Engineer: A lone tryptophan stands out in this site, on a strand beside a helix. The target is a winged helix-turn-helix domain-containing protein from Micromonosporaceae: MDGTRSTARWGNREVVLTRLERDLLACLAAEPVRVWSYAELHRSVWHDEGLQRKADVQSLVKRLRRKLDQLGTGVTVVAVRGVGLRLADHRRPRAQGGGDPPGGR

The binder is a nanobody, numbered sequentially rather than by an antibody scheme, and starts as: QVQLVESGGGLVQAGGSLRLSCAASGSISSINKRGWYRQAPGKQRELVAAILIGGIIIYADSVKGRFTISRDNAKNTVYLQMNSLKPGDTAVYYCNLAITRGGRLSDYWGQGTQVTVSS

A model of the two together, with the target as the first chain:
Amino acid sequence: MDGTRSTARWGNREVVLTRLERDLLACLAAEPVRVWSYAELHRSVWHDEGLQRKADVQSLVKRLRRKLDQLGTGVTVVAVRGVGLRLADHRRPRAQGGGDPPGGR
Amino acid sequence: QVQLVESGGGLVQAGGSLRLSCAASGSISSINKRGWYRQAPGKQRELVAAILIGGIIIYADSVKGRFTISRDNAKNTVYLQMNSLKPGDTAVYYCNLAITRGGRLSDYWGQGTQVTVSS
């Protein structure tokens, strides 16, 4: 069915992401300070005209967290009670990014 | 306003190389995500490569080892170096940037640049 997969890299580590895992990560990473509701994420990742189930997002987040943990970046998905989910970056290894923090503003 | 200018597409023979560029101009506080997507006729737009928060880099498996995404923060530019091109890489390539501007974060898309790989 879904033959398209992606590889996420950080340093010397890689994990394979399914299309849905990749799309969730890309969605959350585009707006790292935004807290996304489950319905918003469902629409963004599944491009919904169908039934939106919170369990779909919960299951996908669980799988994505495990793969982010395997990368070891310090980036993970966190819950904001009563609101939703966001991406959090608990560390920023200098050698990995090659780029500066946004503080250049 | 933020504008994205893509360049570097064109016609190339299989096995060849192209380098795409996407420069962002306007009032930009930060660029939070940098990505390249492509869309072939009759197909859905697909992710090719992205640089995400924390320096995580994603490649579609179909381009891994052949394409390299990179950036020049001073020029607000993202690049896609495409080597060992195959006819299956033929598509319109779009850059996608998540840009903070005046405290607001928005997704921006280029108009697209055609890449055609002949055998």
């Amino acid at each position: 069915m879904d033959g398209t997969r992606s590889t996420a890299r950080w340093g010397n580590r890689e994990v394979v992401l399914t299309r849905l895992e990749r799309d969730l990560l890309a969605c959350l990473a585009a707006e790292p300070v935004r807290v996304w509701s489950y319905a918003e994420l469902h629409r963004s990742v599944w491009h919904d005209e169908g039934l939106q189930r919170k369990a779909d997002v919960q299951s996908l987040v669980k799988r994505l967290r495990r793969k982010l943990d395997q990368l070891g970046t310090g980036v993970t998905v966190v819950a904001v009670r009563g609101v939703g989910l966001r991406l959090a970056d608990h560390r920023r290894p200098r050698a990995q990014g090659g780029g500066d923090p946004p503080g250049g503003r | 306003q933020v504008q994205l200018v893509e360049s570097g597409g064109g016609l190339v023979q299989a096995g060849g190389s192209l380098r795409l560029s996407c420069a962002a101009s306007g009032s930009i506080s930060s660029i939070n995500k940098r990505g390249w997507y492509r869309q072939a006729p009759g197909k859905q737009r697909e992710l090719v490569a992205a640089i995400l928060i924390g320096g995580i880099i994603i490649y579609a498996d179909s381009v891994k080892g052949r394409f390299t995404i990179s950036r020049d923060n001073a020029k607000n530019t993202v690049y896609l170096q495409m080597n060992s091109l195959k006819p299956g890489d033929t598509a319109v390539y779009y850059c996608n940037l998540a840009i903070t501007r005046g405290g607001r974060l928005s997704d921006y898309w280029g108009q697209g640049t055609q890449v055609t790989v002949s055998s």

How do they meet?

Analyst: Every structure and effect on binding here comes from computation, not measurement. The binder's CDR2 and adjoining framework run along a target strand, with I57, Y59 and D61 making backbone hydrogen bonds to target R9, T7 and R5. That tryptophan, target W10, lies by binder G54.

Engineer: Rate R101L with D107T: helps, hurts, or neutral?

Analyst: Helps, by prediction, and both enter the working design. They remove two charges from CDR3, but neither position holds a steady contact with the target before or after. The contacts don't explain the gain, and neither mutation can be credited alone.

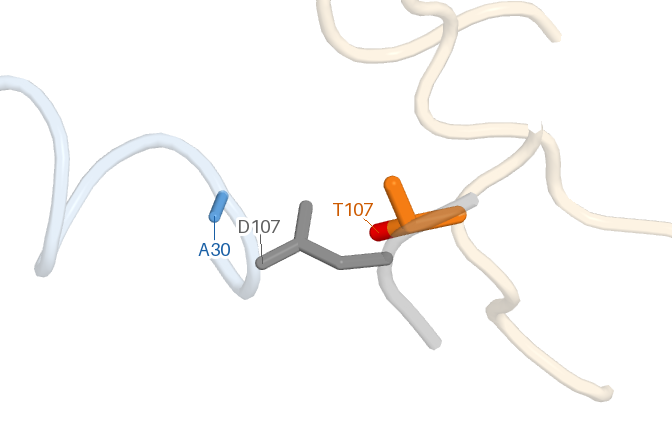
D107T is shown with target A30, with the old side chain gray, the new one orange and the target blue. Throughout, dashed lines are the polar contacts of just the one model drawn; some don't hold up in repeat predictions, and the text doesn't count them.

Engineer: True or false: I56L makes the nanobody a weaker binder.

Analyst: True, it is predicted to weaken, so I56 stays. This CDR2 isoleucine rests against target T73 and V75, while leucine keeps only T73, and binder D61 loses its packing against target S6. Both side chains are hydrophobic, so the position of the branch probably matters.

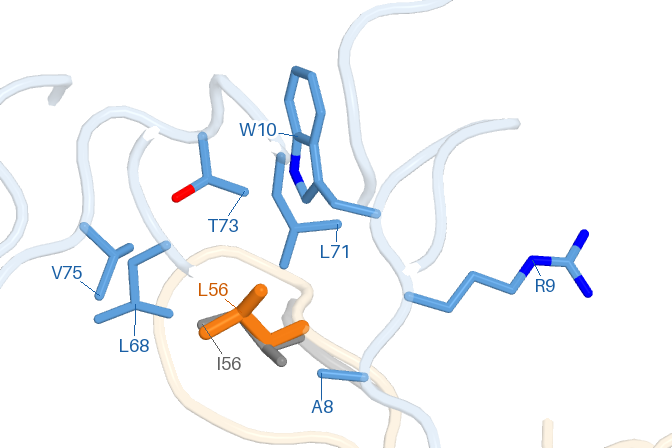
I56L is shown with target W10, T73 and V75.

Engineer: Rate G54Q for its effect on binding.

Analyst: Beneficial, the predictions say, and it joins the working design. Glycine at this CDR2 position only grazes target W10, V75, D89 and R91. Glutamine supplies a side chain that settles against V75, which may help in this version of the binder.

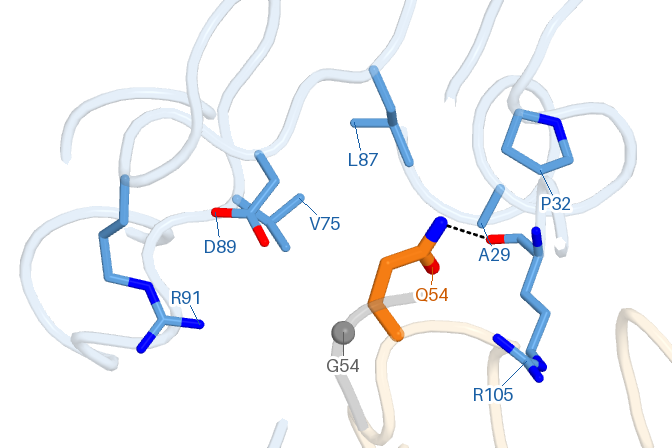
G54Q is shown with target V75, L87, D89 and R91.

Engineer: Is the N32L variant a stronger binder?

Analyst: No, it's modelled as much weaker, so N32 stays. The CDR1 asparagine just brushes target A30. Leucine lies against target P32, and binder I53 gains contact with target A29. These added contacts leave the loss unexplained.

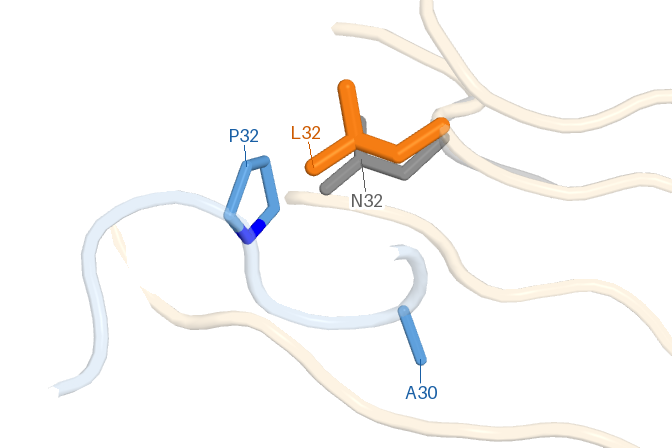
N32L is shown with target A30 and P32.

Engineer: Would you keep the I58N variant or drop it?

Analyst: Drop it; predicted binding suffers. In CDR2, I58 sits against A8 on the target's strand and R22 on its helix. Asparagine retains only A8, and its polar amide probably suits the space between them less well than a hydrocarbon does.

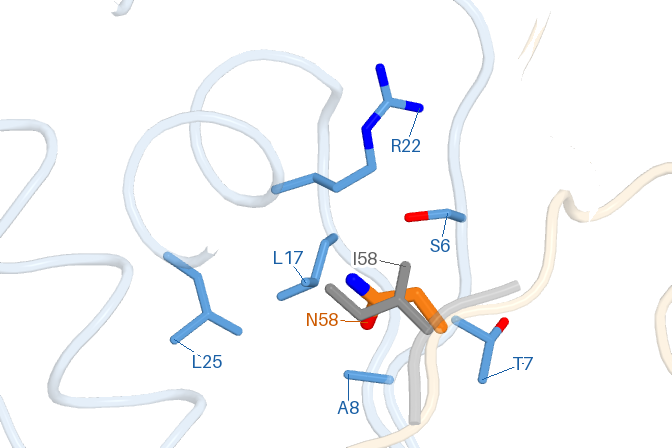
I58N is shown with target A8, L17, R22 and L25.

Engineer: Rate I58Q: helps, hurts, or neutral?

Analyst: Hurts badly in the prediction, so it is discarded. Isoleucine's packing against target A8 and R22 gives way to glancing contact with T7, A8, L17, R22 and L25. The longer amide doesn't restore the fit, suggesting that reach cannot make up for polarity.

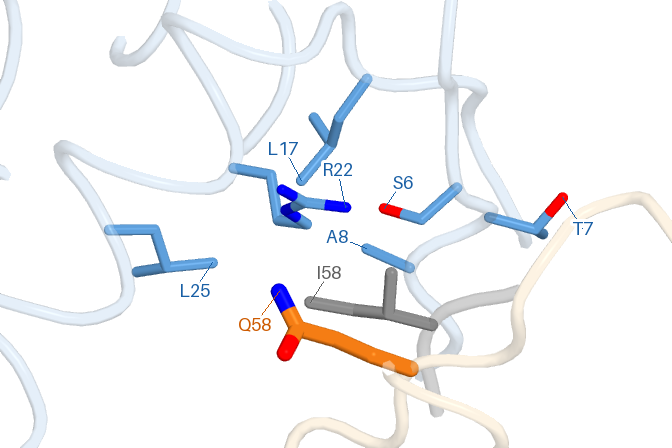
I58Q is shown with target T7, A8, L17, R22 and L25.

Engineer: True or false: I56R with Y59N weakens binding.

Analyst: True, predicted binding falls steeply, and the pair is dropped. Beforehand, I56 touches target T73, while Y59 bonds to the backbone of target T7 and leans on R9. The variant has no reliable placement on the target. A long, charged arginine may fit poorly at a hydrophobic contact, but this variant alone cannot separate the two CDR2 mutations.

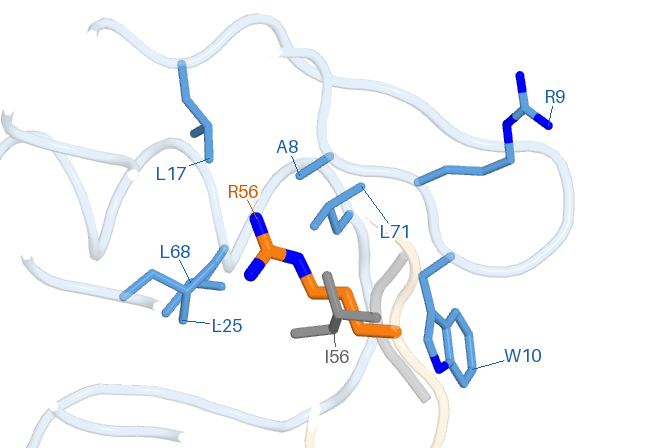
I56R, laid onto the earlier design's pose, is shown with target A8, W10, L17 and L25.

Engineer: Rate I58T for its effect on binding.

Analyst: Very harmful, by prediction, so I58 stays. Where isoleucine nestles against target A8 and R22, the threonine variant gives no trustworthy bound structure. Threonine branches like isoleucine but is shorter and carries a hydroxyl, so branching alone seems insufficient.

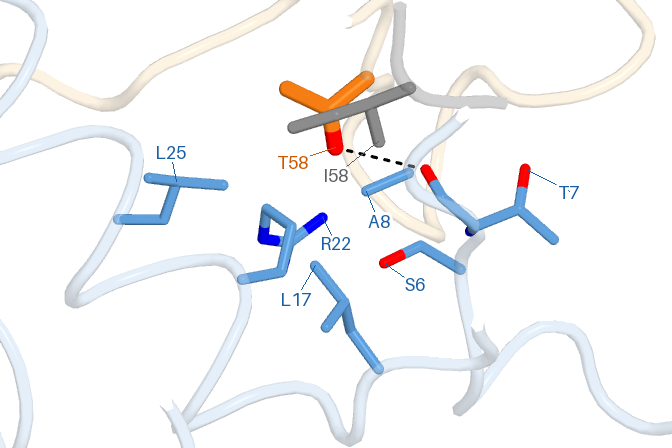
I58T is shown with target A8, L17, R22 and L25.

Engineer: Is the variant with Y59N alone a stronger binder?

Analyst: No, it's expected to bind about as well, and Y59 stays. Asparagine gives up the packing against target R9 but keeps the backbone bond to T7, which needs no aromatic ring. That points to I56R as the likely cause of the earlier pair's loss.

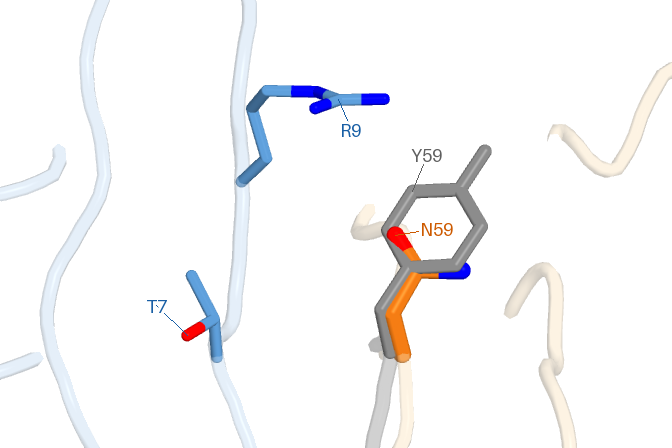
Y59N is shown with target T7 and R9.

Engineer: Would you keep the Y59E variant or drop it?

Analyst: Either way; computed binding hardly shifts, and the working design retains tyrosine. Glutamate trades packing against target R9 for a salt bridge with it, while the backbone bond to T7 persists. The main chain appears to be what counts here.

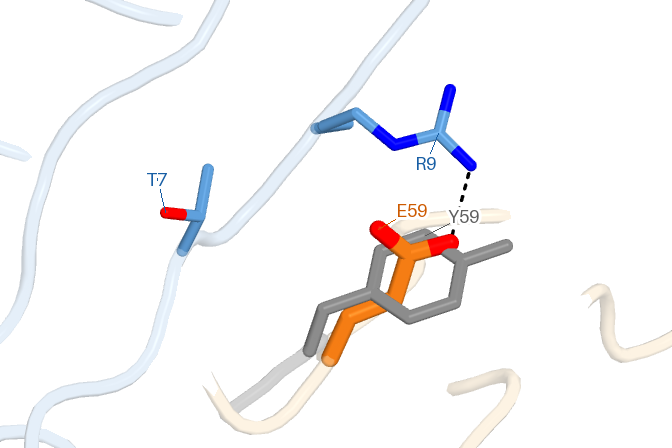
Y59E is shown with target T7 and R9.

Engineer: Rate L52D with I58V: helps, hurts, or neutral?

Analyst: Hurts greatly, as modelled, and neither is kept. In CDR2, L52 covers L25 and A29 on the target's helix, and I58 meets target A8 and R22. The variant cannot be positioned with confidence. Aspartate would bring charge to a nonpolar patch and valine would fill less space, but their shares of the loss are unknown.

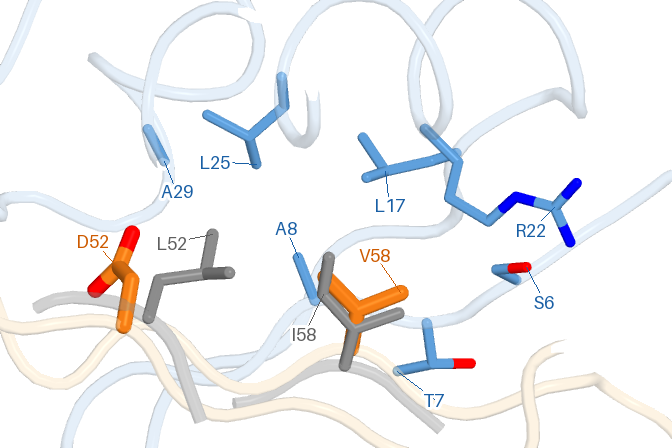
L52D and I58V are shown with target A8, R22, L25 and A29.

Engineer: True or false: Q54Y makes the nanobody a weaker binder.

Analyst: False; its predicted binding barely shifts, and Q54 stays. Glutamine contacts target V75, and tyrosine's ring extends that to L87 and D89. There seems to be room for bulk here, with little reward for it.

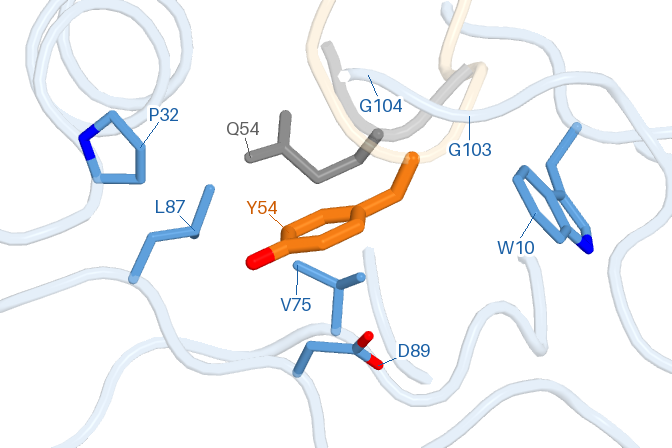
Q54Y is shown with target W10, V75, L87 and D89.

Engineer: Rate L52R for its effect on binding.

Analyst: Severely harmful, according to the prediction, so L52 stays. Leucine lies across target L25 and A29, whereas arginine leaves the binding arrangement uncertain. This mutation comes alone, which supports the inference that the patch prefers a compact hydrophobic partner to a charged one.

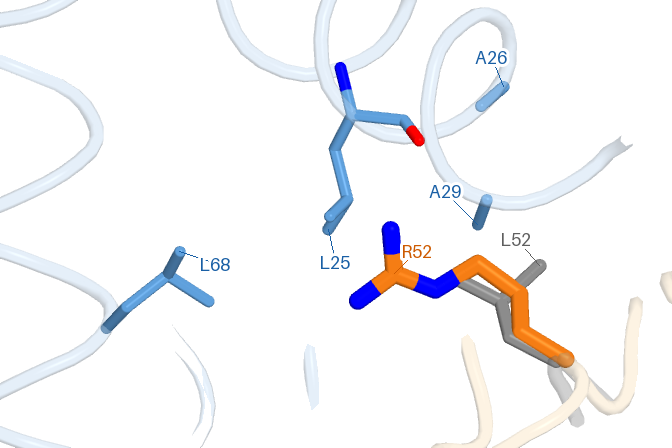
L52R, laid onto the earlier design's pose, is shown with target L25, A26 and A29.

Engineer: Is the L105S variant a stronger binder?

Analyst: Yes, it's predicted to be stronger, and it becomes the working design. At this CDR3 position, leucine and serine both touch target E31. The new contacts lie elsewhere: binder N32 meets target P32, binder A98 meets target A30, and binder Q54 gains a backbone hydrogen bond to target W10. A small polar residue may suit the acidic neighbor and let the loops settle closer.

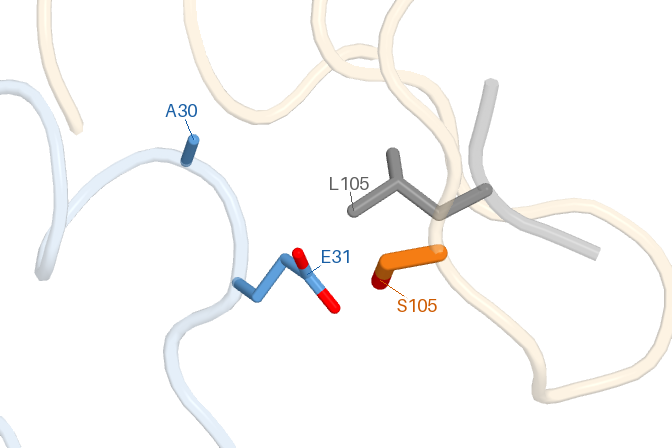
L105S is shown with target A30 and E31.

Engineer: Would you keep the G55Q variant or drop it?

Analyst: Either way; modelled binding is about level, so G55 stays. This CDR2 glycine skims target R9 and W10. Glutamine rests on W10, and binder L52 picks up target A26. However, binder Q54 loses its W10 bond and V75 contact, binder Y59 loses its R9 packing, and binder K64 nears the like-charged R9. The gains and losses plausibly cancel.

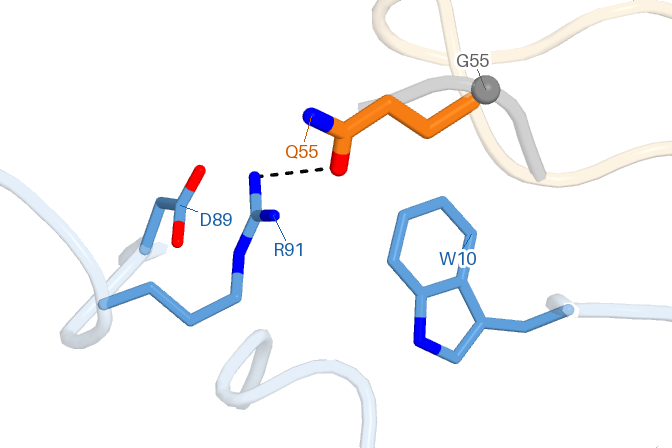
G55Q is shown with target W10, D89 and R91.

Engineer: Rate I58L: helps, hurts, or neutral?

Analyst: Neutral, by prediction, and I58 remains. Leucine keeps target A8 and loses R22, just as asparagine does, yet without the penalty. That suggests hydrophobic bulk matters more here than the R22 contact itself.

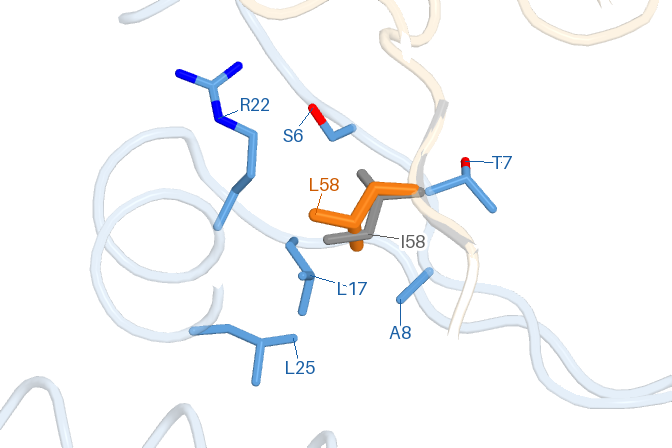
I58L is shown with target A8, L17, R22 and L25.

Engineer: True or false: the reversion Q54G weakens binding.

Analyst: False; computed binding barely moves, and Q54 is retained. Glutamine now has the backbone bond to target W10, packing with V75 and D89, and hydrogen bonds to D89 and R91. Glycine scarcely reaches W10, V75 and D89. The contacts don't explain so small an effect, though glutamine's earlier advantage may matter less once L105S is present.

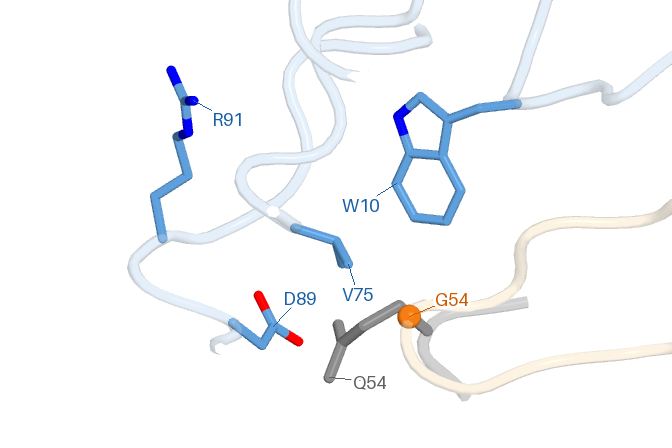
Q54G is shown with target W10, V75, D89 and R91.

Engineer: Rate K33W with I58E for their effect on binding.

Analyst: Strongly harmful in the prediction, so both are dropped. In CDR1, K33 touches target A30, while tryptophan shifts to A26 and A29. Glutamate at binder position 58 keeps target A8 and R22 and adds packing and a hydrogen bond with S6. Burying its charge is a plausible cost, given the other polar replacements there, but K33W may also contribute.

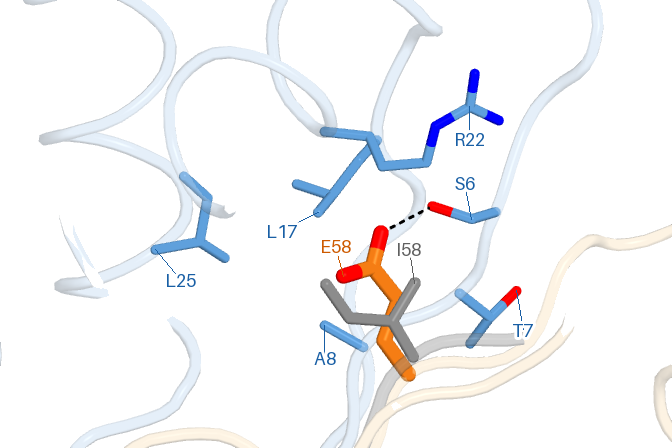
I58E is shown with target S6, A8 and R22.

Engineer: Which design comes out best overall?

Analyst: The one carrying G54Q, R101L, L105S and D107T. It is predicted to bind far better than the start, with a confidently modelled interface: QVQLVESGGGLVQAGGSLRLSCAASGSISSINKRGWYRQAPGKQRELVAAILIQGIIIYADSVKGRFTISRDNAKNTVYLQMNSLKPGDTAVYYCNLAITLGGRSSTYWGQGTQVTVSS

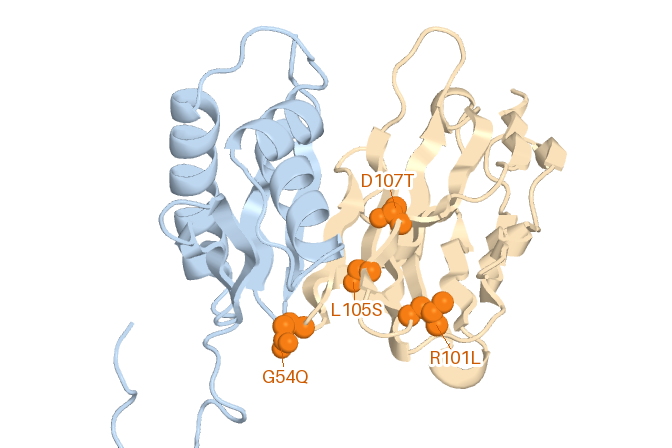
The final complex is shown with the target pale blue, the binder pale orange and the side chains that differ from the start as orange spheres.

Engineer: What does this target want from a binder?

Analyst: The predictions favor backbone pairing of binder I57, Y59 and D61 with the target's strand, flanked by hydrophobic side chains. That means leucine at 52 against target L25 and A29, isoleucine at 56 by target T73, and isoleucine or leucine at 58 over target A8. Binder K64 also forms a salt bridge with target E14, though no variant tests it.

Binder positions 54, 55 and 59 tolerate the replacements tried, and extra contacts there bring no dependable gain. In CDR3, the predictions favor serine over leucine at 105, along with the L101 and T107 pair. They disfavor charge at 52, polar side chains at 58, leucine at 32 or 56, and probably arginine at 56.